Stepwise mutation of a nanobody against a DUF3343 protein

The target was a DUF3343 domain-containing protein from Tissierellia.

Target sequence: MREEKYYIVILESKNHAVQLIYILENLGYKRFRLISAPCQIRAGCDFGIEFKNLSDLKIIKNETNRLNTKIKGIYSIERKNKKKIIRKLNHLI

Starting nanobody, numbered sequentially rather than by an antibody scheme: EVQLVESGGGVVQPGGSLRLSCAASGFTVSSYSMSWVRQAPGKGPEWVSAILRLTGRTYYADSVKGRFTISRDNSKNTLYLQMNSLRPEDTALYYCAKDLGPGLLGGGGISSQGTLVTVSS

A model of the two together, with the target as the first chain:
């Protein structure tokens, strides 16, 4: 079960997401997760990197740049009144 | 001189099970994130599973979730893939890798040679 609010970054491909989670683990970060992106995001059921604090987006951006890949989408996901609310945050790319 | 040697492949009927083993030498398995990767005939490499070095978290491709289990045994310095409820589409050469291995996006690291798993009736 997801907590009340979290964020997902979608990369160019699922292989890039797998590669990124390995890099984040190697750098000592324990708080990132690899997840299957919800189909509601229209990212084609790709993998994403899940994180809970928006301030951690800077870490993801830095390591994405080092991989020479791009962020395809940034989303917030929130459960409210048994509804899942998805917001696109691509202005933060 | 890092080396990975896999075993446990073979021919099995649909619905069957196999356990793949991957013995490491030259490094400690638990000190690195480890992967299983497979390559079906005529296809490119497909990442199957990972176990992360720091957290010990496991991840699986959607096609194998609920059927495959990655694990490691530090006393034997060995990585495992338990494959249950096998399907014909699981037929592939399976190999293990330190990190993501050389076959996926230039991930680097060392991989084993591979063991063939054939699922057919």
């Amino acid at each position: 079960m997801r907590e009340e609010k979290y964020y997902i970054v979608i990369l160019e491909s699922k292989n890039h997401a797998v590669q990124l989670i390995y890099i984040l683990e190697n750098l000592g970060y324990k708080r990132f997760r690899l997840i299957s992106a919800p189909c509601q995001i229209r990212a084609g059921c790709d993998f994403g990197i899940e994180f809970k604090n928006l301030s951690d987006l800077k870490i993801i951006k830095n390591e994405t740049n080092r991989l020479n890949t791009k962020i395809k989408g940034i989303y917030s996901i929130e459960r409210k009144n048994k509804k899942k609310i998805i917001r696109k945050l691509n202005h933060l790319i | 001189e890092v080396q990975l040697v896999e075993s446990g492949g073979g021919v099995v009927q649909p619905g069957g099970s196999l356990r793949l083993s991957c013995a490491a030498s030259g490094f400690t398995v638990s000190s690195y994130s480890m992967s299983w990767v497979r390559q079906a005939p005529g296809k490119g490499p497909e990442w199957v599973s990972a176990i992360l070095r720091l957290t010990g978290r496991t991840y699986y491709a959607d096609s194998v979730k609920g059927r495959f289990t990655i694990s490691r045994d530090n006393s034997k310095n060995t990585l495992y893939l338990q494959m249950n409820s096998l399907r014909p589409e699981d037929t592939a050469l399976y190999y293990c890798a330190k990190d993501l291995g050389p076959g996926l996006l230039g991930g680097g690291g060392i991989s084993s040679q591979g063991t063939l798993v054939t699922v057919s009736s």

All structures and binding outcomes described here were predicted by computation, and none was measured.

The first step, Y59W, enlarged a binder tyrosine that lay against target Leu34 and hydrogen-bonded to its backbone. The result was a large predicted loss, and the starting design remained the parent. The variant could not be placed reliably on the target, perhaps because tryptophan is bulkier and lacks the tyrosine hydroxyl.

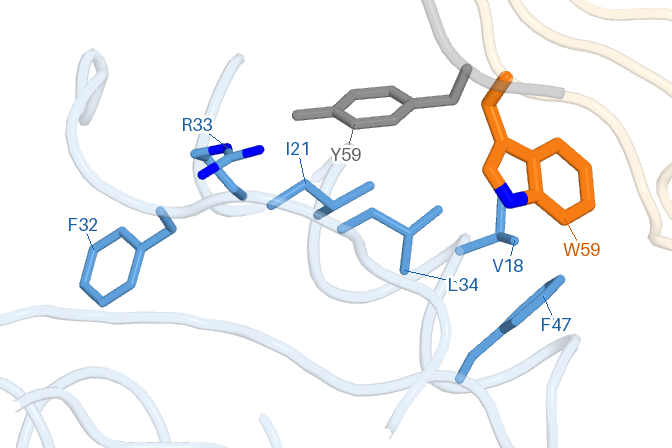
Y59W near target Ile21, Arg33 and Leu34, with the old side chain in gray, the new one in orange and target residues in blue. In every panel, a dashed line is a polar contact in that particular model; the text counts only contacts that most of the models share.

Step 2 was S33K/M34F/T55L. Binder Ser33 rested on target Tyr22, which Met34 only grazed, while Thr55 hydrogen-bonded to target Glu25 and touched Lys30. The variant came out far behind in the prediction, with no dependable binding geometry. Crowding at Tyr22 or loss of the threonine hydroxyl could have been responsible.

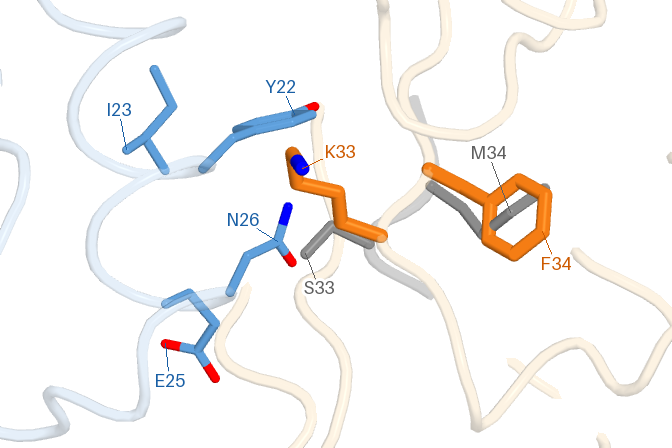
S33K/M34F laid onto the parent's pose, near target Tyr22, Glu25 and Asn26.

Step 3 combined R53W/G56E/L100Y. Binder Arg53 hydrogen-bonded to target Asn26, Gly56 brushed target Glu25, and Leu100 lay against target Gln19 and Tyr22. The modelled interaction got stronger, and this variant became the parent. Trp53 bonded to Asn26 and the Glu25 backbone, Glu56 stayed peripheral, and Tyr100 kept the leucine's contacts while reaching target Val18. New hydrogen bonds also joined binder Trp47 to Tyr22 and binder Arg57 to the backbone of target Phe32. Broader aromatic coverage of the target helix may have helped, although no single mutation could be credited.

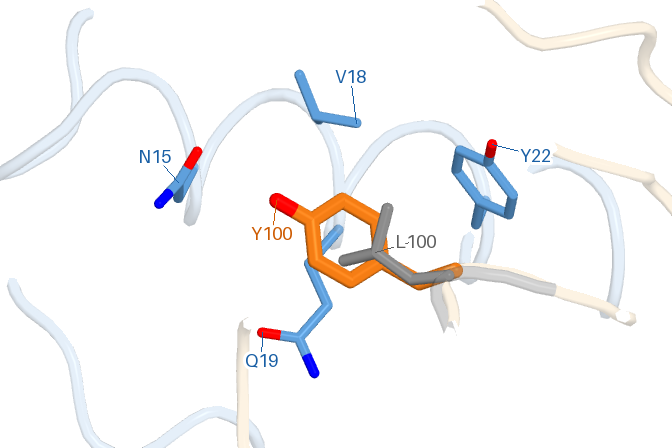
L100Y beside target Asn15, Val18, Gln19 and Tyr22.

Step 4, G107Q, added a side chain at a binder position with no consistent target contact. It was predicted to be very harmful, and no credible complex emerged. Contacts did not explain this; the loop may have needed the flexibility or small size of glycine.

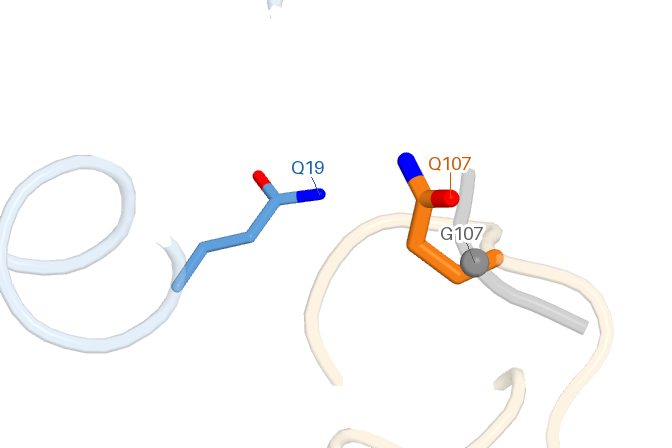
G107Q with target Gln19.

In step 5, D99I replaced a binder aspartate that lightly touched target Tyr22 and Asn26. By the model, the variant was much less likely to bind. Ile99 settled against Tyr22 and the binder Pro102 backbone bonded to target Gln19, but Tyr22 lost its hydrogen bond to binder Ser35 and its packing with Ser33 and Tyr100. The branched side chain probably disturbed the seating of that tyrosine.

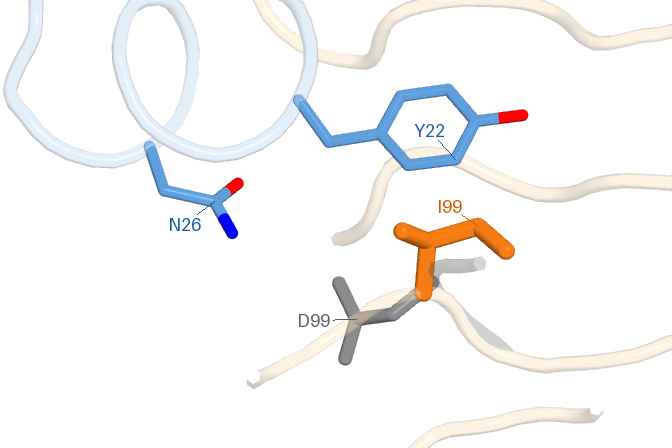
D99I beside target Tyr22 and Asn26.

Step 6, W53Y, exchanged the binder tryptophan that hydrogen-bonded to target Asn26 and the Glu25 backbone. Predicted binding was essentially unchanged, and the parent was kept. Tyr53 leaned on Glu25 without those bonds, and binder Leu52 no longer packed against target Tyr22. This position appeared to tolerate either aromatic ring.

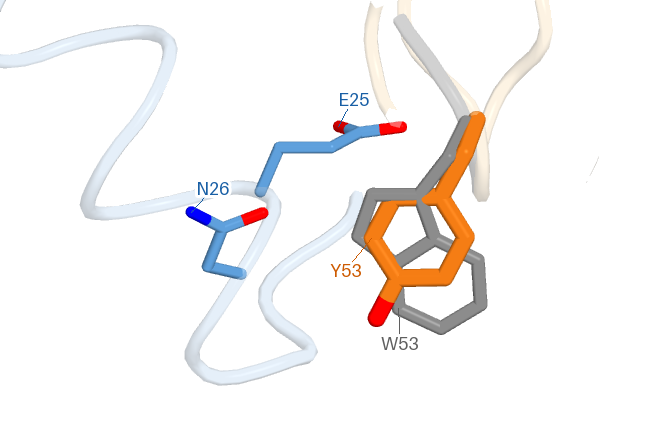
W53Y beside target Glu25 and Asn26.

Step 7, S33T/T55A, altered the binder serine next to target Tyr22 and the threonine bonded to target Glu25. A large predicted loss followed, without a well-defined complex. Alanine cannot make a side-chain hydrogen bond, and the added methyl at position 33 may have crowded Tyr22, but these effects were not separated.

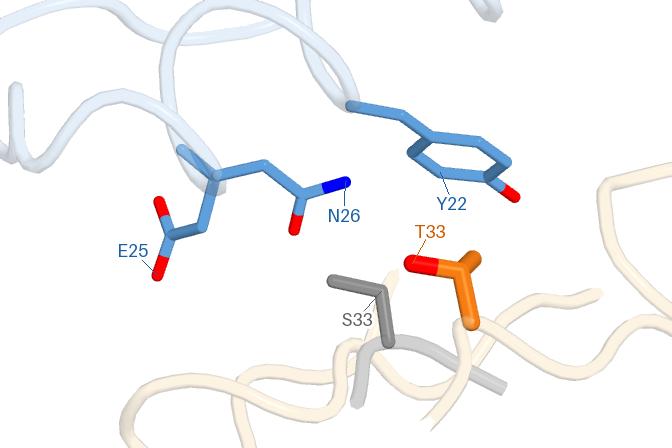
S33T near target Tyr22, Glu25 and Asn26.

Step 8 introduced Y59Q/D99Y, where binder Tyr59 had engaged target Leu34 and Asp99 had skirted target Tyr22 and Asn26. The modelled interaction became far weaker, and the nanobody's placement was uncertain. Removing a ring from Leu34 and forcing one in beside Tyr22 were both plausible causes.

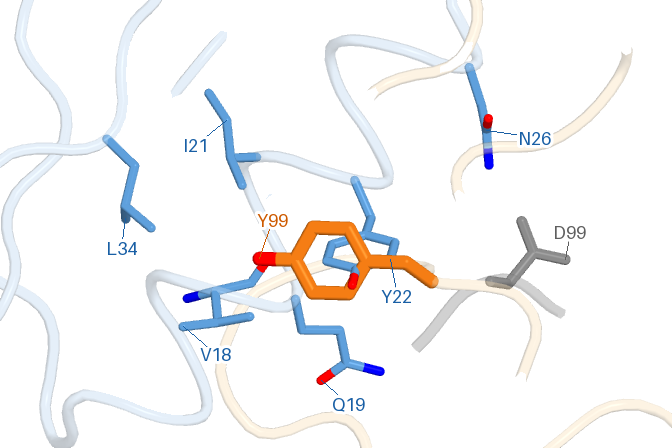
D99Y laid onto the parent's pose, near target Gln19, Tyr22 and Asn26.

In step 9, T55R changed only the binder threonine that hydrogen-bonded to target Glu25 and lay against Lys30. The variant fell far behind in the prediction and found no convincing position on the target. Although arginine can pair with glutamate, this site seemed to need a short hydroxyl-bearing side chain, consistent with the earlier leucine and alanine variants.

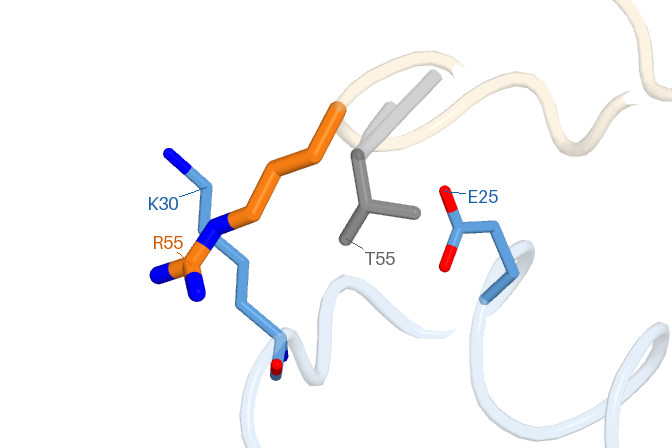
T55R laid onto the parent's pose, beside target Glu25 and Lys30.

Step 10, G101P/G103L, replaced two binder loop glycines that had no lasting contact with the target. The pair was predicted to be helpful and was carried forward. Neither new residue made steady contact, and binder Leu52 lost its packing against target Tyr22, so contacts did not account for the gain. A less flexible loop may have held its binding shape more readily.

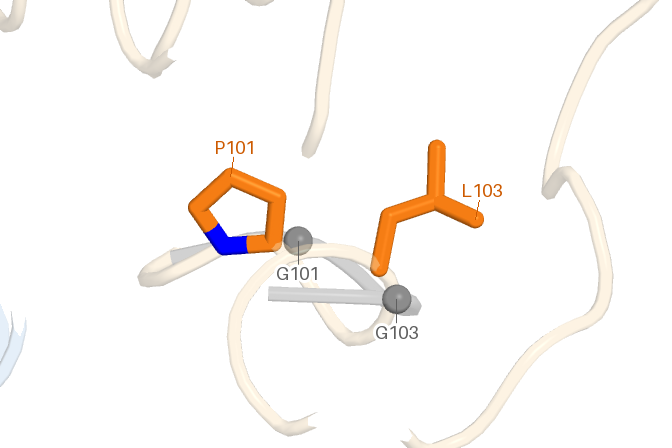
G101P/G103L, with no target residue close enough to be drawn.

Step 11 was L54Y. Binder Leu54 sat against target Glu25, Gly28 and Lys30, and its backbone bonded to Glu25. The mutation brought a large predicted loss. Tyr54 retained all of these contacts, leaving the cause unclear, though a rigid ring may have fitted the end of the helix less well.

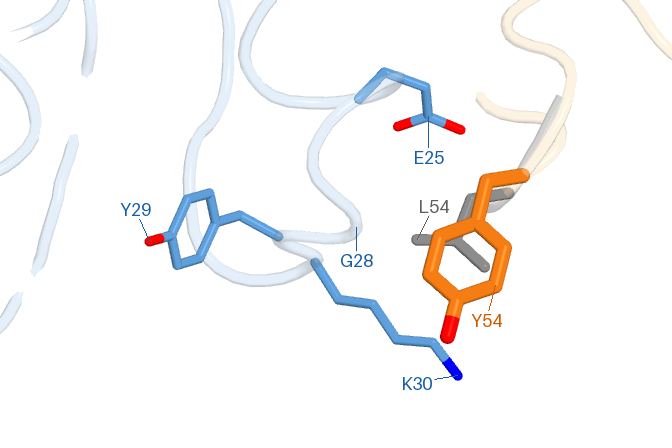
L54Y beside target Glu25, Gly28, Tyr29 and Lys30.

Step 12 made S35A/A50S/Y59G. Binder Ser35 hydrogen-bonded to target Tyr22, Ala50 touched the same residue, and Tyr59 covered target Ile21 and Leu34 while bonding to the latter's backbone. The model made this variant far less likely to bind. Gly59 lost those contacts, and Tyr22 traded its bonds to binder Ser35 and Trp47 for bonds to Ser50 and the Met34 backbone. Trp47 also gained contact with target Lys14 and Leu34, but the rearrangement apparently did not make up for what was removed.

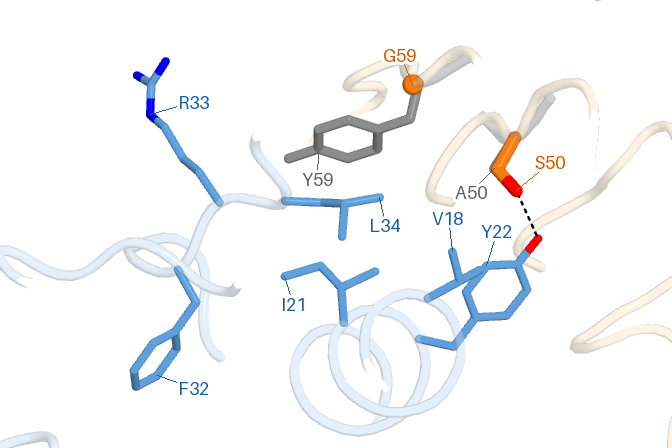
A50S/Y59G near target Ile21, Tyr22 and Leu34.

In step 13, L105D put a charge in place of a binder leucine that rested on target Gln19. The variant came out ahead in the prediction and became the parent. Asp105 only grazed target Asn15 and Gln19, so no new bond explained the result. A small hydrophilic residue may have suited this polar edge better than leucine.

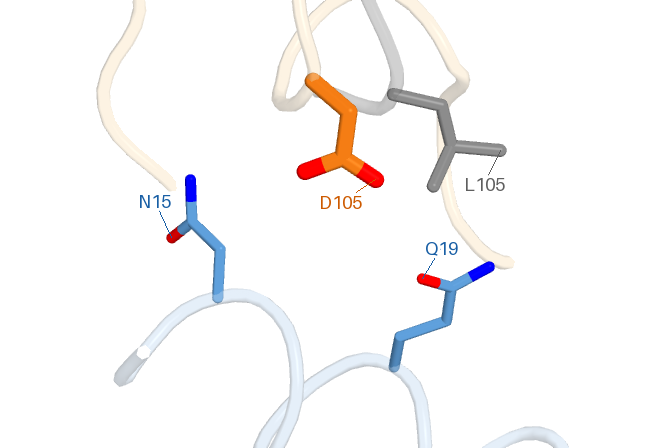
L105D near target Asn15 and Gln19.

Step 14 was A50F/L54D/R57V. Binder Ala50 touched target Tyr22, and Leu54 touched target Glu25, Gly28 and Lys30. Binder Arg57 bonded to the backbones of target Lys30 and Phe32 and lay against Arg33 despite their like charges. Together the mutations were predicted to be severely harmful, leaving no reliable complex. Phenylalanine may have obstructed Tyr22, aspartate may have repelled Glu25, and valine could not supply the arginine's hydrogen bonds.

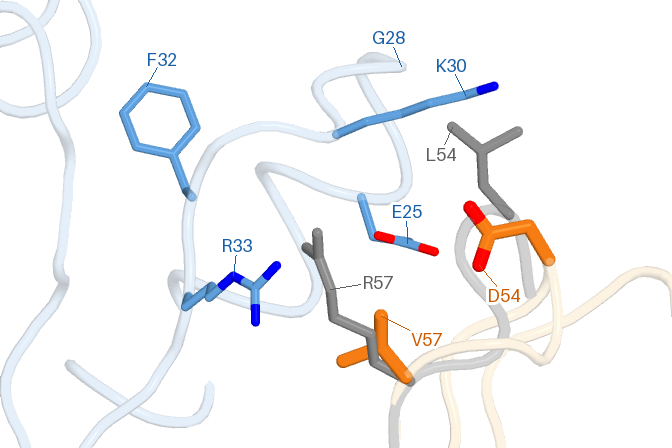
L54D/R57V laid onto the parent's pose, near target Glu25, Lys30, Phe32 and Arg33.

Step 15, T55R/D99Y, replaced the binder threonine bonded to target Glu25 and the aspartate that by then bonded to target Asn26. The modelled interaction weakened sharply, and no clear binding arrangement was found. T55R alone had been very harmful in an earlier prediction, so the contribution of D99Y remained unknown.

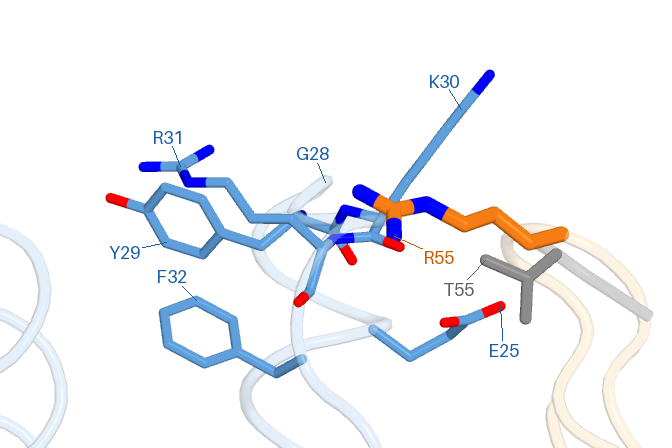
T55R laid onto the parent's pose, near target Glu25, Gly28 and Lys30.

Step 16 paired R57E/Y100Q. Binder Arg57 bonded to the target backbone beside Arg33, while Tyr100 covered target Val18, Gln19 and Tyr22 and bonded to the Asn15 backbone. The predicted loss was large, and the complex was poorly defined. Any attraction between glutamate and Arg33 was probably outweighed by losing the arginine's backbone bonds, the tyrosine's packing, or both.

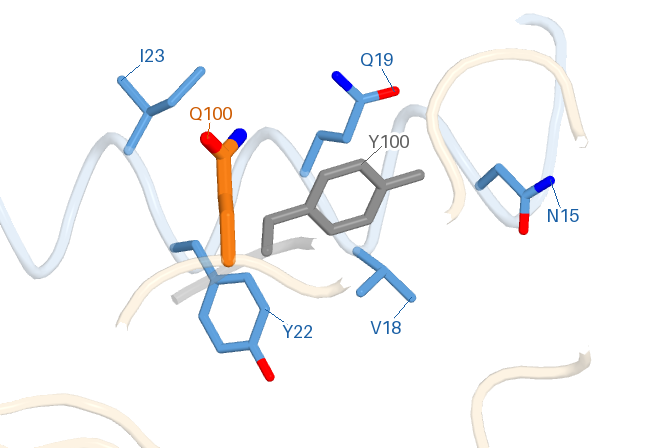
Y100Q beside target Asn15, Val18, Gln19 and Tyr22.

The best design overall came from step 13 and carried R53W/G56E/L100Y/G101P/G103L/L105D. By the model, it was far more likely to bind than the starting nanobody, and its interface was predicted with confidence.

Final sequence: EVQLVESGGGVVQPGGSLRLSCAASGFTVSSYSMSWVRQAPGKGPEWVSAILWLTERTYYADSVKGRFTISRDNSKNTLYLQMNSLRPEDTALYYCAKDYPPLLDGGGGISSQGTLVTVSS

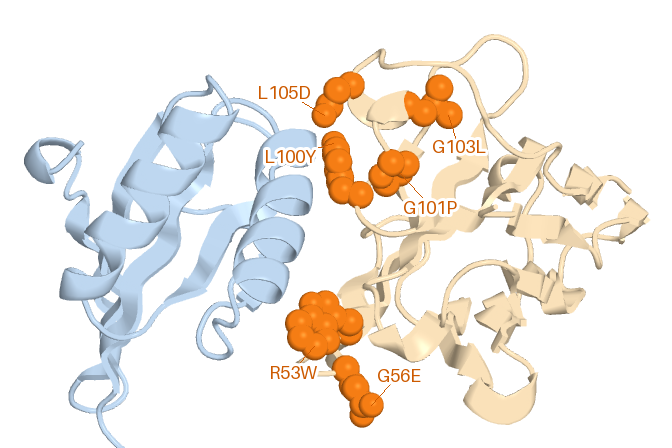
The whole final complex, with the target in pale blue, the binder in pale orange and side chains that differ from the start as orange spheres.

Overall, the predictions favored a binder that enclosed target Tyr22 with small residues (Ser33, Ser35 and Ala50) and aromatic ones (Trp47 and Tyr100). Around target Glu25 and Asn26, they favored leucine at binder position 54, threonine at 55 and aspartate at 99, with either tryptophan or tyrosine at 53. The target backbone from Lys30 to Leu34 was met by hydrogen bonds from binder Arg57 and Tyr59, and target Ser36 by binder Asp62. In the binder loop, the model preferred Pro101 and Leu103 as a pair, aspartate at 105 and glycine at 107. It disfavored added bulk at binder positions 54 and 59, a branched hydrophobic residue at 99, every tested replacement of Thr55, and combinations that enlarged the small residues around target Tyr22.